# Mutating a nanobody against Brucella suis DivK

The starting design is a nanobody (VHH) that lies across helices and neighbouring loops of DivK, the polar-differentiation response regulator of *Brucella suis*.

Target sequence: MTKSVMIVEDNELNMKLFRDLIEASGYETIRTRSGLEALDLAREHHPDLILMDIQLPEVSGLEVTKWLKDDEELRHIPVIAVTAFAMKGDEERIRQGGCEAYISKPISVPRFIETIKSYLGDA

Starting nanobody: QLQLVESGGGLVQAGGSLRLSCTASGSLYYMGWFRQGPGKEREFVAVIKIRSGRTYYVDSVKGRFTISRDNAKNTLYLQMNSLKSEDTAVYYCAAREKYTGSPFYWGKGTRVTVSS

Predicted starting complex, target first:
């Protein structure tokens, strides 16, 4: 059974990059540019992992992650933050929001793939 | 083409309550409230999903604010209790249609001032 990653990302170039890397690794993707849509899509598609851009236009990805983790149906899905934040203390704020890990932008392709595989195993 | 009209703002003492309303028409995916305090960026407050009725709030208002919608009247409400001075802001009604990529529609805003 093929595992899936939901990608929540507003930037089209980043979305294409993340999708291409994840699909080349043998996983399927569910994609949205809206954090507010992400909750509905997770209920509908039951992704195995969520890749969440923290800087989203309507609401922070950290708020969306908190809502996911408050939901009995969705809280089991691991969330990996993607962020341009490079300031000290950001890692703790991300962890307090319920994210399992984070990936800083600009991404390192080997680290990106390694992180996804550590949660999903080889395709 | 979607018109959002807010009302219910005003001056209130800390600890008091206000109820904002917003009228809208059309086929909507969600409606919500945002606010912009003096010298601050616009921030999310609350959203209600039209089909499911599910609601979500920013942490700072959780337990004090309640978002609701009267589908028959096409009216969105924000009941604001236990108001604090930091709740002072212009409150904007917002909505999004169902289609991916559709614009987020904004009202003109209603001012809420919480005096200490």
């Amino acid at each position: 059974m093929t595992k899936s990653v939901m990608i929540v990302e507003d930037n089209e170039l980043n979305m294409k990059l993340f999708r291409d890397l994840i699909e080349a690794s043998g996983y399927e993707t569910i994609r949205t540019r809206s954090g507010l849509e992400a909750l509905d899509l997770a209920r509908e598609h039951h992704p195995d992992l969520i890749l969440m851009d923290i800087q989203l236009p309507e609401v922070s990805g950290l708020e969306v992650t908190k809502w996911l983790k408050d939901d009995e149906e969705l809280r089991h899905i691991p969330v990996i933050a993607v962020t341009a934040f490079a300031m000290k203390g950001d890692e703790e704020r991300i962890r307090q929001g319920g994210c399992e890990a984070y990936i800083s932008k600009p991404i390192s392709v080997p680290r990106f793939i390694e992180t996804i595989k550590s949660y999903l195993g080889d395709a | 083409q979607l018109q959002l009209v807010e009302s219910g703002g005003g001056l209130v003492q800390a600890g008091g309550s206000l109820r904002l309303s917003c009228t809208a028409s059309g086929s909507l995916y969600y409606m919500g409230w945002f606010r912009q305090g003096p010298g601050k960026e616009r921030e999310f407050v609350a959203v209600i999903k039209i089909r499911s009725g599910r609601t979500y709030y920013v942490d700072s208002v959780k337990g004090r604010f309640t978002i609701s919608r009267d589908n028959a009247k096409n009216t969105l409400y924000l009941q604001m209790n236990s108001l604090k001075s930091e709740d002072t802001a212009v409150y904007y009604c917002a909505a999004r249609e169902k289609y991916t990529g559709s614009p987020f529609y904004w009202g003109k805003g209603t001012r809420v001032t919480v005096s200490s």

Numbering runs sequentially along each chain, not by an antibody scheme. The nanobody's Y30, F44 and Y56 cover a hydrophobic patch made of DivK's L36, L39, V59 and W67. The surrounding surface is largely acidic, and binder K49, R96 and K62 form salt bridges with target D40, E58 and D70, respectively. All structures here are computational predictions, and each outcome comes from scoring the modelled interface rather than from an experiment.

## R96K and T100G

Together, R96K and T100G rank about the same as the start, which stays the running best. The lysine keeps the salt bridge to target E58 and adds one to E37. Glycine makes a backbone hydrogen bond to E37, which threonine only grazed. Binder Y99 gains packing on target L41, while Y29 loses its packing on target E37.

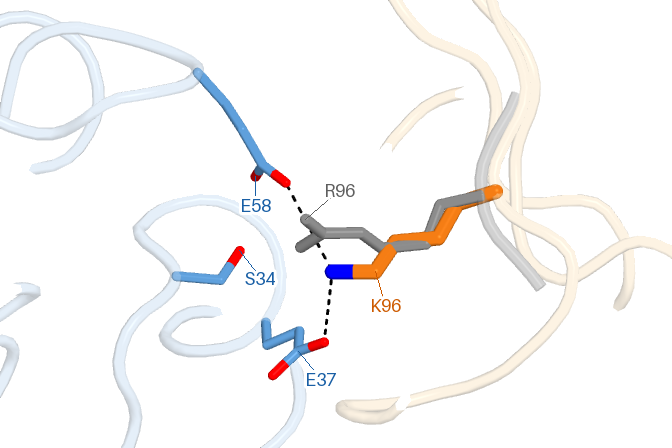
R96K beside target S34, E37 and E58, with the old side chain gray, the new one orange and target residues blue. Each close-up shows one of several predicted models, with close polar atoms joined by dashes; some don't hold up in repeat predictions, and the text doesn't count them.

## Y29N

Y29N ranks slightly lower and is dropped. The tyrosine rests against target E37 and hydrogen-bonds to D40, whereas asparagine hardly reaches either. The amide is probably too short to do the same job.

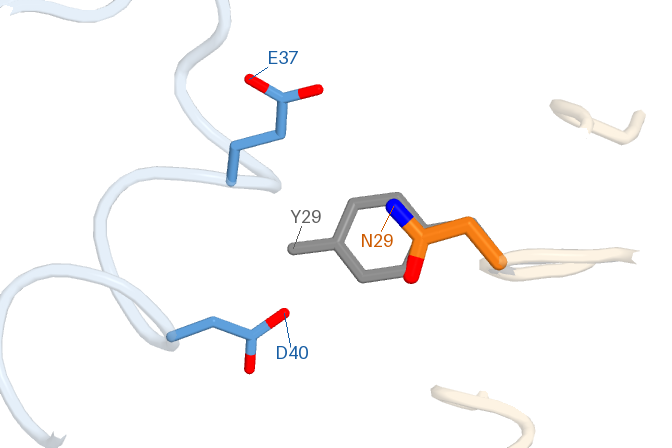
Y29N with target E37 and D40.

## V47L and R54K

The design with V47L and R54K ranks worse than the start. Leucine sits more closely on target L36 than valine does, but K54 gives up the arginine's packing on target R43 and finds no steady partner. Binder K49 also loses its hydrogen bond to the L36 backbone, and F44 comes off target V59. Either mutation could be responsible, and neither is kept.

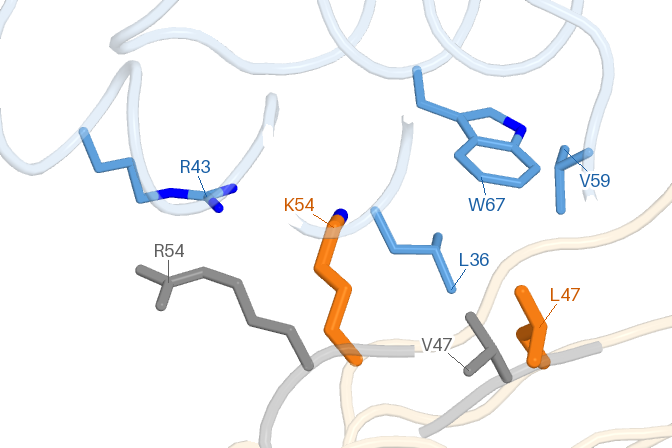
V47L and R54K with target L36, R43, V59 and W67.

## T100G

On its own, T100G ranks slightly higher and becomes the running best. A glancing contact with target E37 again becomes a backbone hydrogen bond. Binder Y99 settles on target L41, and R96 gains a salt bridge to target E37. Glycine's flexibility plausibly lets the loop fit closer to this helix.

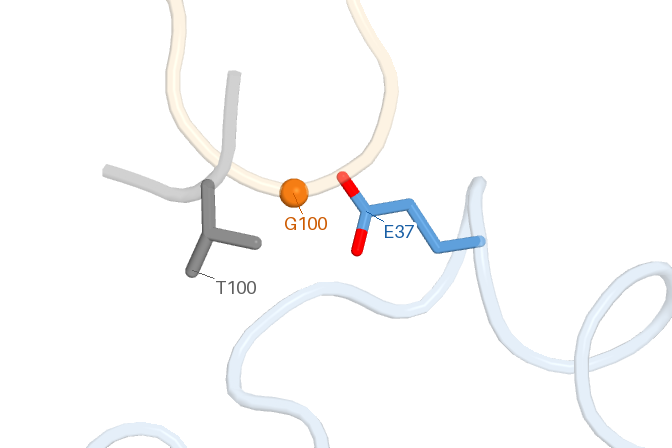
T100G next to target E37.

## Y99I

Adding Y99I gives a design that ranks better, so it is carried forward with T100G. Tyrosine packs only on target L41, while isoleucine lies against both L41 and E37. Binder Y29 also gains packing on target D40. The branched side chain seems to suit the surface formed by the leucine and the glutamate's nonpolar stem.

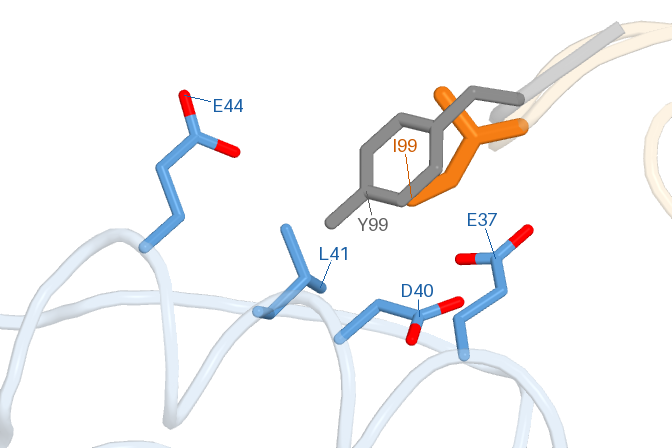
Y99I among target E37, D40, L41 and E44.

## K49I and E97L

With K49I and E97L, the design ranks far lower, and the pair is discarded. Isoleucine cannot replace the lysine's hydrogen bond to the target L36 backbone or its salt bridge to D40. Binder Y57 also loses its backbone hydrogen bond to target W67, and I99 leaves target L41. Position 97 has no steady target contact before or after, so K49I is the likelier cause, though the pair doesn't isolate it.

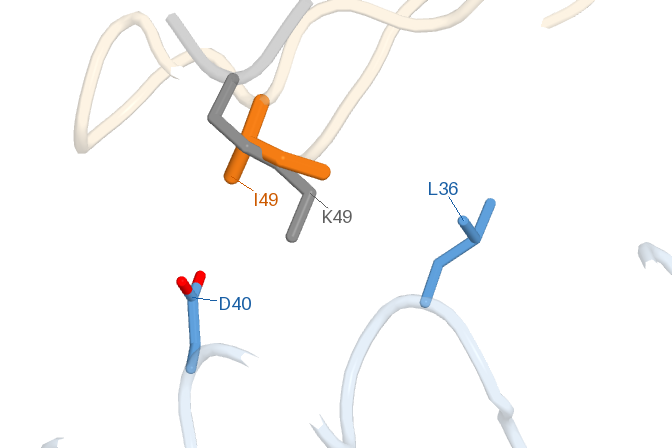
K49I with target L36 and D40.

## R96Q

R96Q ranks about level with the running best and is not kept. The salt bridge to target E58 gives way to a hydrogen bond with E37, and binder Y30 loses its hydrogen bond to E58. A positive charge at 96 appears dispensable.

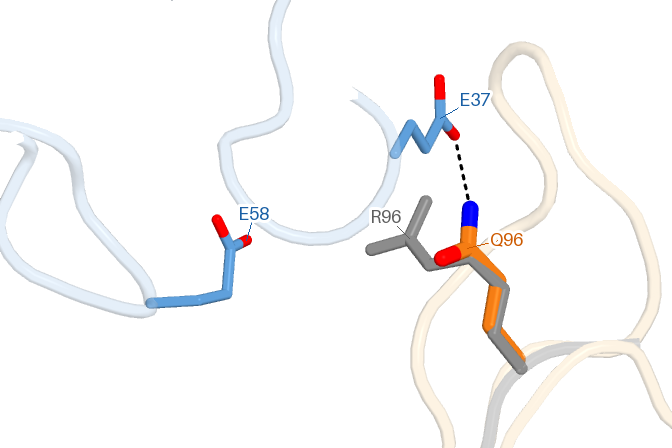
R96Q near target E37 and E58.

## R96K

R96K, now as a single mutation, leaves the ranking essentially unchanged, so arginine stays. Lysine pairs with target E37 instead of E58, and binder Y30 again loses its bond to E58. Trading one acidic partner for another may roughly balance out.

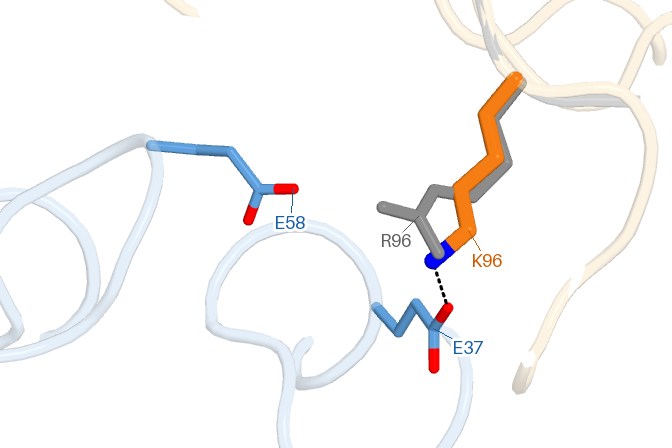
R96K near target E37 and E58.

## K49Y and F104L

The combination of K49Y and F104L ranks higher, and both join the running best. Tyrosine gives up the salt bridge to target D40, but keeps the hydrogen bond to the L36 backbone and adds packing against L36. At 104, leucine rests on target E58 just as phenylalanine did. The contacts suggest position 49 as the source of the gain, but neither mutation is tested alone.

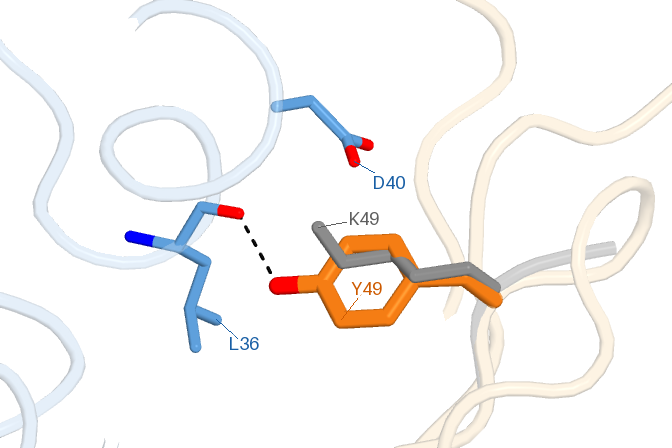
K49Y with target L36 and D40.

## V47M

V47M ranks worse, and valine is retained. Methionine presses against target L36, which valine only brushes, and binder F44 and Y49 gain packing nearby. However, target E58 loses both its salt bridge with binder R96 and its packing with L104. Extra bulk at 47 may shift how the nanobody sits, which would also fit the design containing V47L.

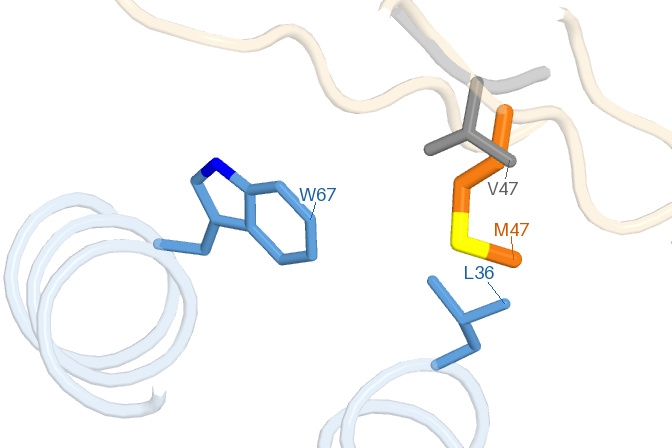
V47M beside target L36 and W67.

## Y56I

The Y56I design ranks lower and is set aside. Tyrosine spans target L39 and W67 and, in the running best, hydrogen-bonds to R43. Isoleucine holds only W67. New salt bridges from binder R54 to target D40 and from R96 to target E37 apparently do not make up for the ring and its hydroxyl.

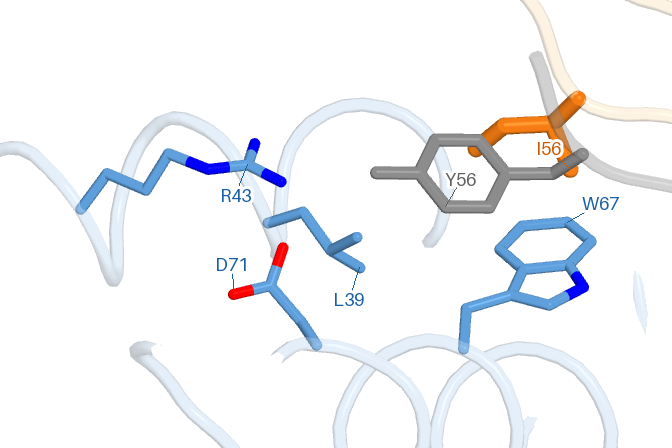
Y56I among target L39, R43, W67 and D71.

## R96H

R96H ranks on a par with the running best, which stands. Arginine here hydrogen-bonds to target S34 and pairs with E58, while histidine merely skims E37. Binder I99 also slips off target L41. The contacts don't explain why these losses cost so little, but the result matches the other substitutions at 96.

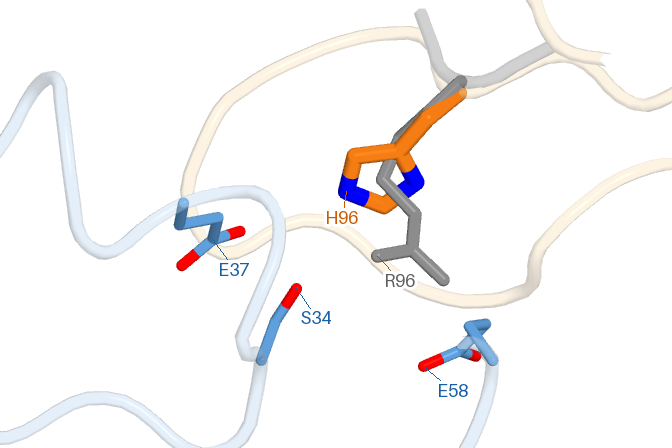
R96H with target S34, E37 and E58.

## I99F

After I99F, the design ranks much the same, and isoleucine stays. Phenylalanine covers the same target residues, E37 and L41, suggesting that either an aliphatic or an aromatic side chain can serve if it lies against both.

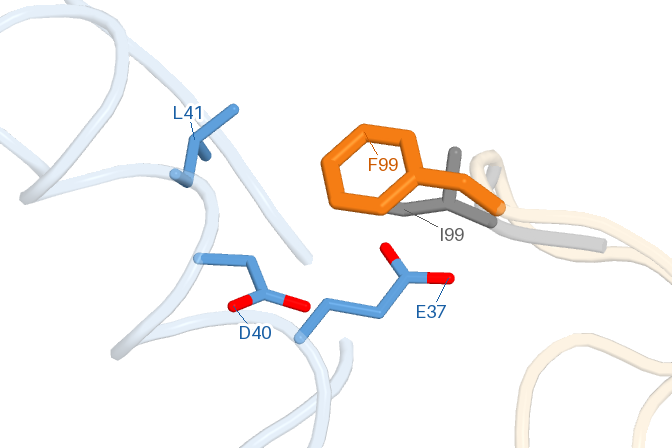
I99F beside target E37, D40 and L41.

## Y49I

Y49I ranks far worse and is not carried forward. The hydrogen bond to the target L36 backbone and the packing on L36 both disappear, leaving only faint contact with L36 and D40. This time the isoleucine is the only change. Lysine and tyrosine both offer a long reach ending in a hydrogen-bond donor, which is probably what this position needs.

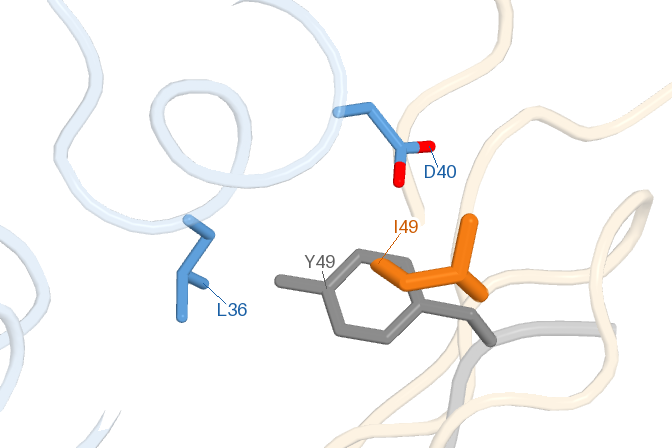
Y49I with target L36 and D40.

## P103T and L104V

P103T with L104V ranks roughly even with the running best, and neither is adopted. Position 103 has no lasting target contact as either residue. The shorter valine at 104 nearly loses touch with target E58, while binder R96 gains a salt bridge to target E37. Close packing at 104 does not look essential.

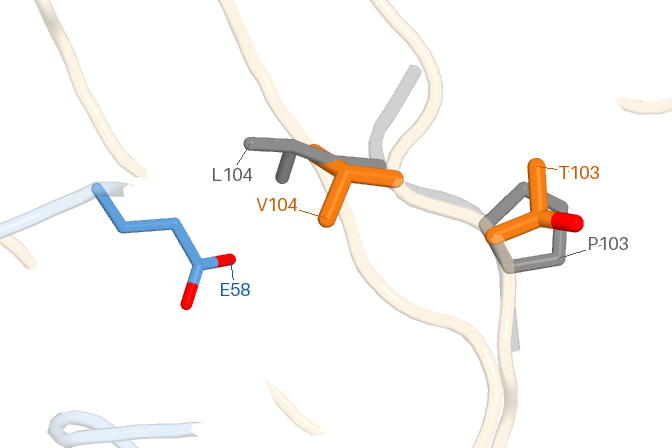
L104V and P103T with target E58.

## Y29K

The Y29K design ranks far lower, so tyrosine remains. Lysine abandons the hydrogen bond and packing at target D40 to lie against E37 and form a salt bridge with it. Meanwhile, binder I99 loses its packing on target E37 and L41, and G100 loses its backbone bond to E37. The lysine may displace that loop by competing for E37, which could explain why Y29N, in the starting background, costs much less.

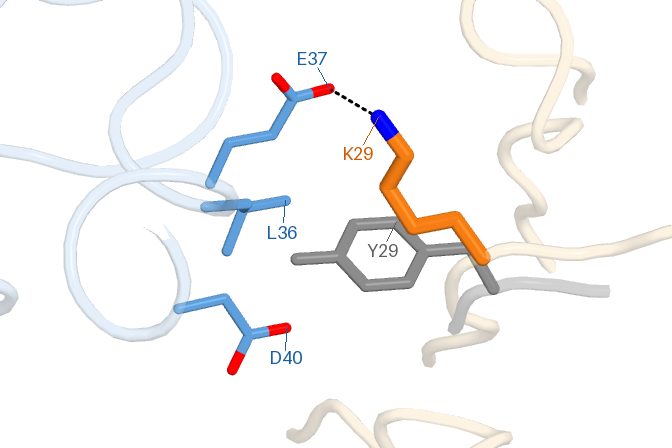
Y29K near target L36, E37 and D40.

## I99H

I99H ranks worse and is dropped. Where isoleucine packs against target E37 and L41, histidine makes only light contact with E37 and D40, and binder Y29 loses its packing on D40. Histidine is probably too polar for L41, which tyrosine, isoleucine and phenylalanine can all cover.

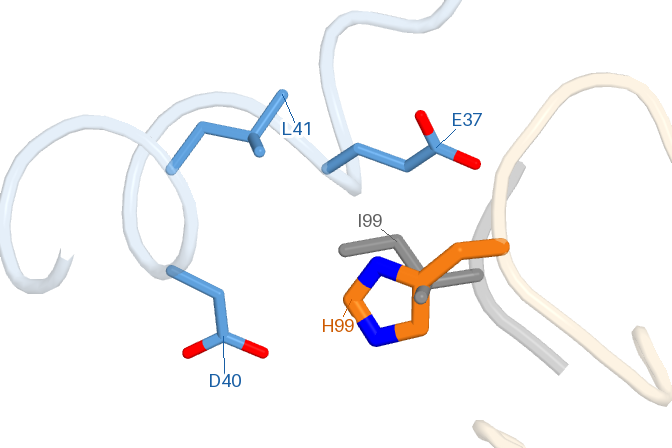
I99H beside target E37, D40 and L41.

## The final design: K49Y, Y99I, T100G and F104L

The best design overall carries K49Y, Y99I, T100G and F104L. It ranks far better than the start, and its interface is predicted with confidence.

Final nanobody: QLQLVESGGGLVQAGGSLRLSCTASGSLYYMGWFRQGPGKEREFVAVIYIRSGRTYYVDSVKGRFTISRDNAKNTLYLQMNSLKSEDTAVYYCAAREKIGGSPLYWGKGTRVTVSS

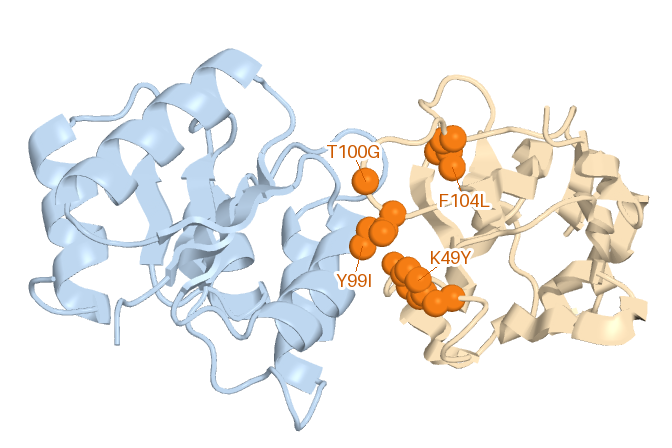
The final complex, with DivK pale blue, the nanobody pale orange and side chains that differ from the start as orange spheres.

## What DivK wants from a binder

The predictions favor a close fit along the target helix from L36 to R43. Binder position 49 does best with a long side chain that donates a hydrogen bond to the L36 backbone, and tyrosine adds packing as well. Tyrosine is also favored at 29, against target D40, and at 56, where it reaches target L39, R43 and W67. At 99, a hydrophobic isoleucine or phenylalanine covers target E37 and L41, while glycine at 100 brings a slight gain and a backbone bond to E37.

Binder positions 96, 103 and 104 tolerate the substitutions tried. The predictions argue against isoleucine at 49 or 56, lysine at 29, histidine at 99 and, probably, extra bulk at 47. Even on this acidic surface, a new salt bridge is a poor predicted trade when it comes at the expense of packing and hydrogen bonds along that helix.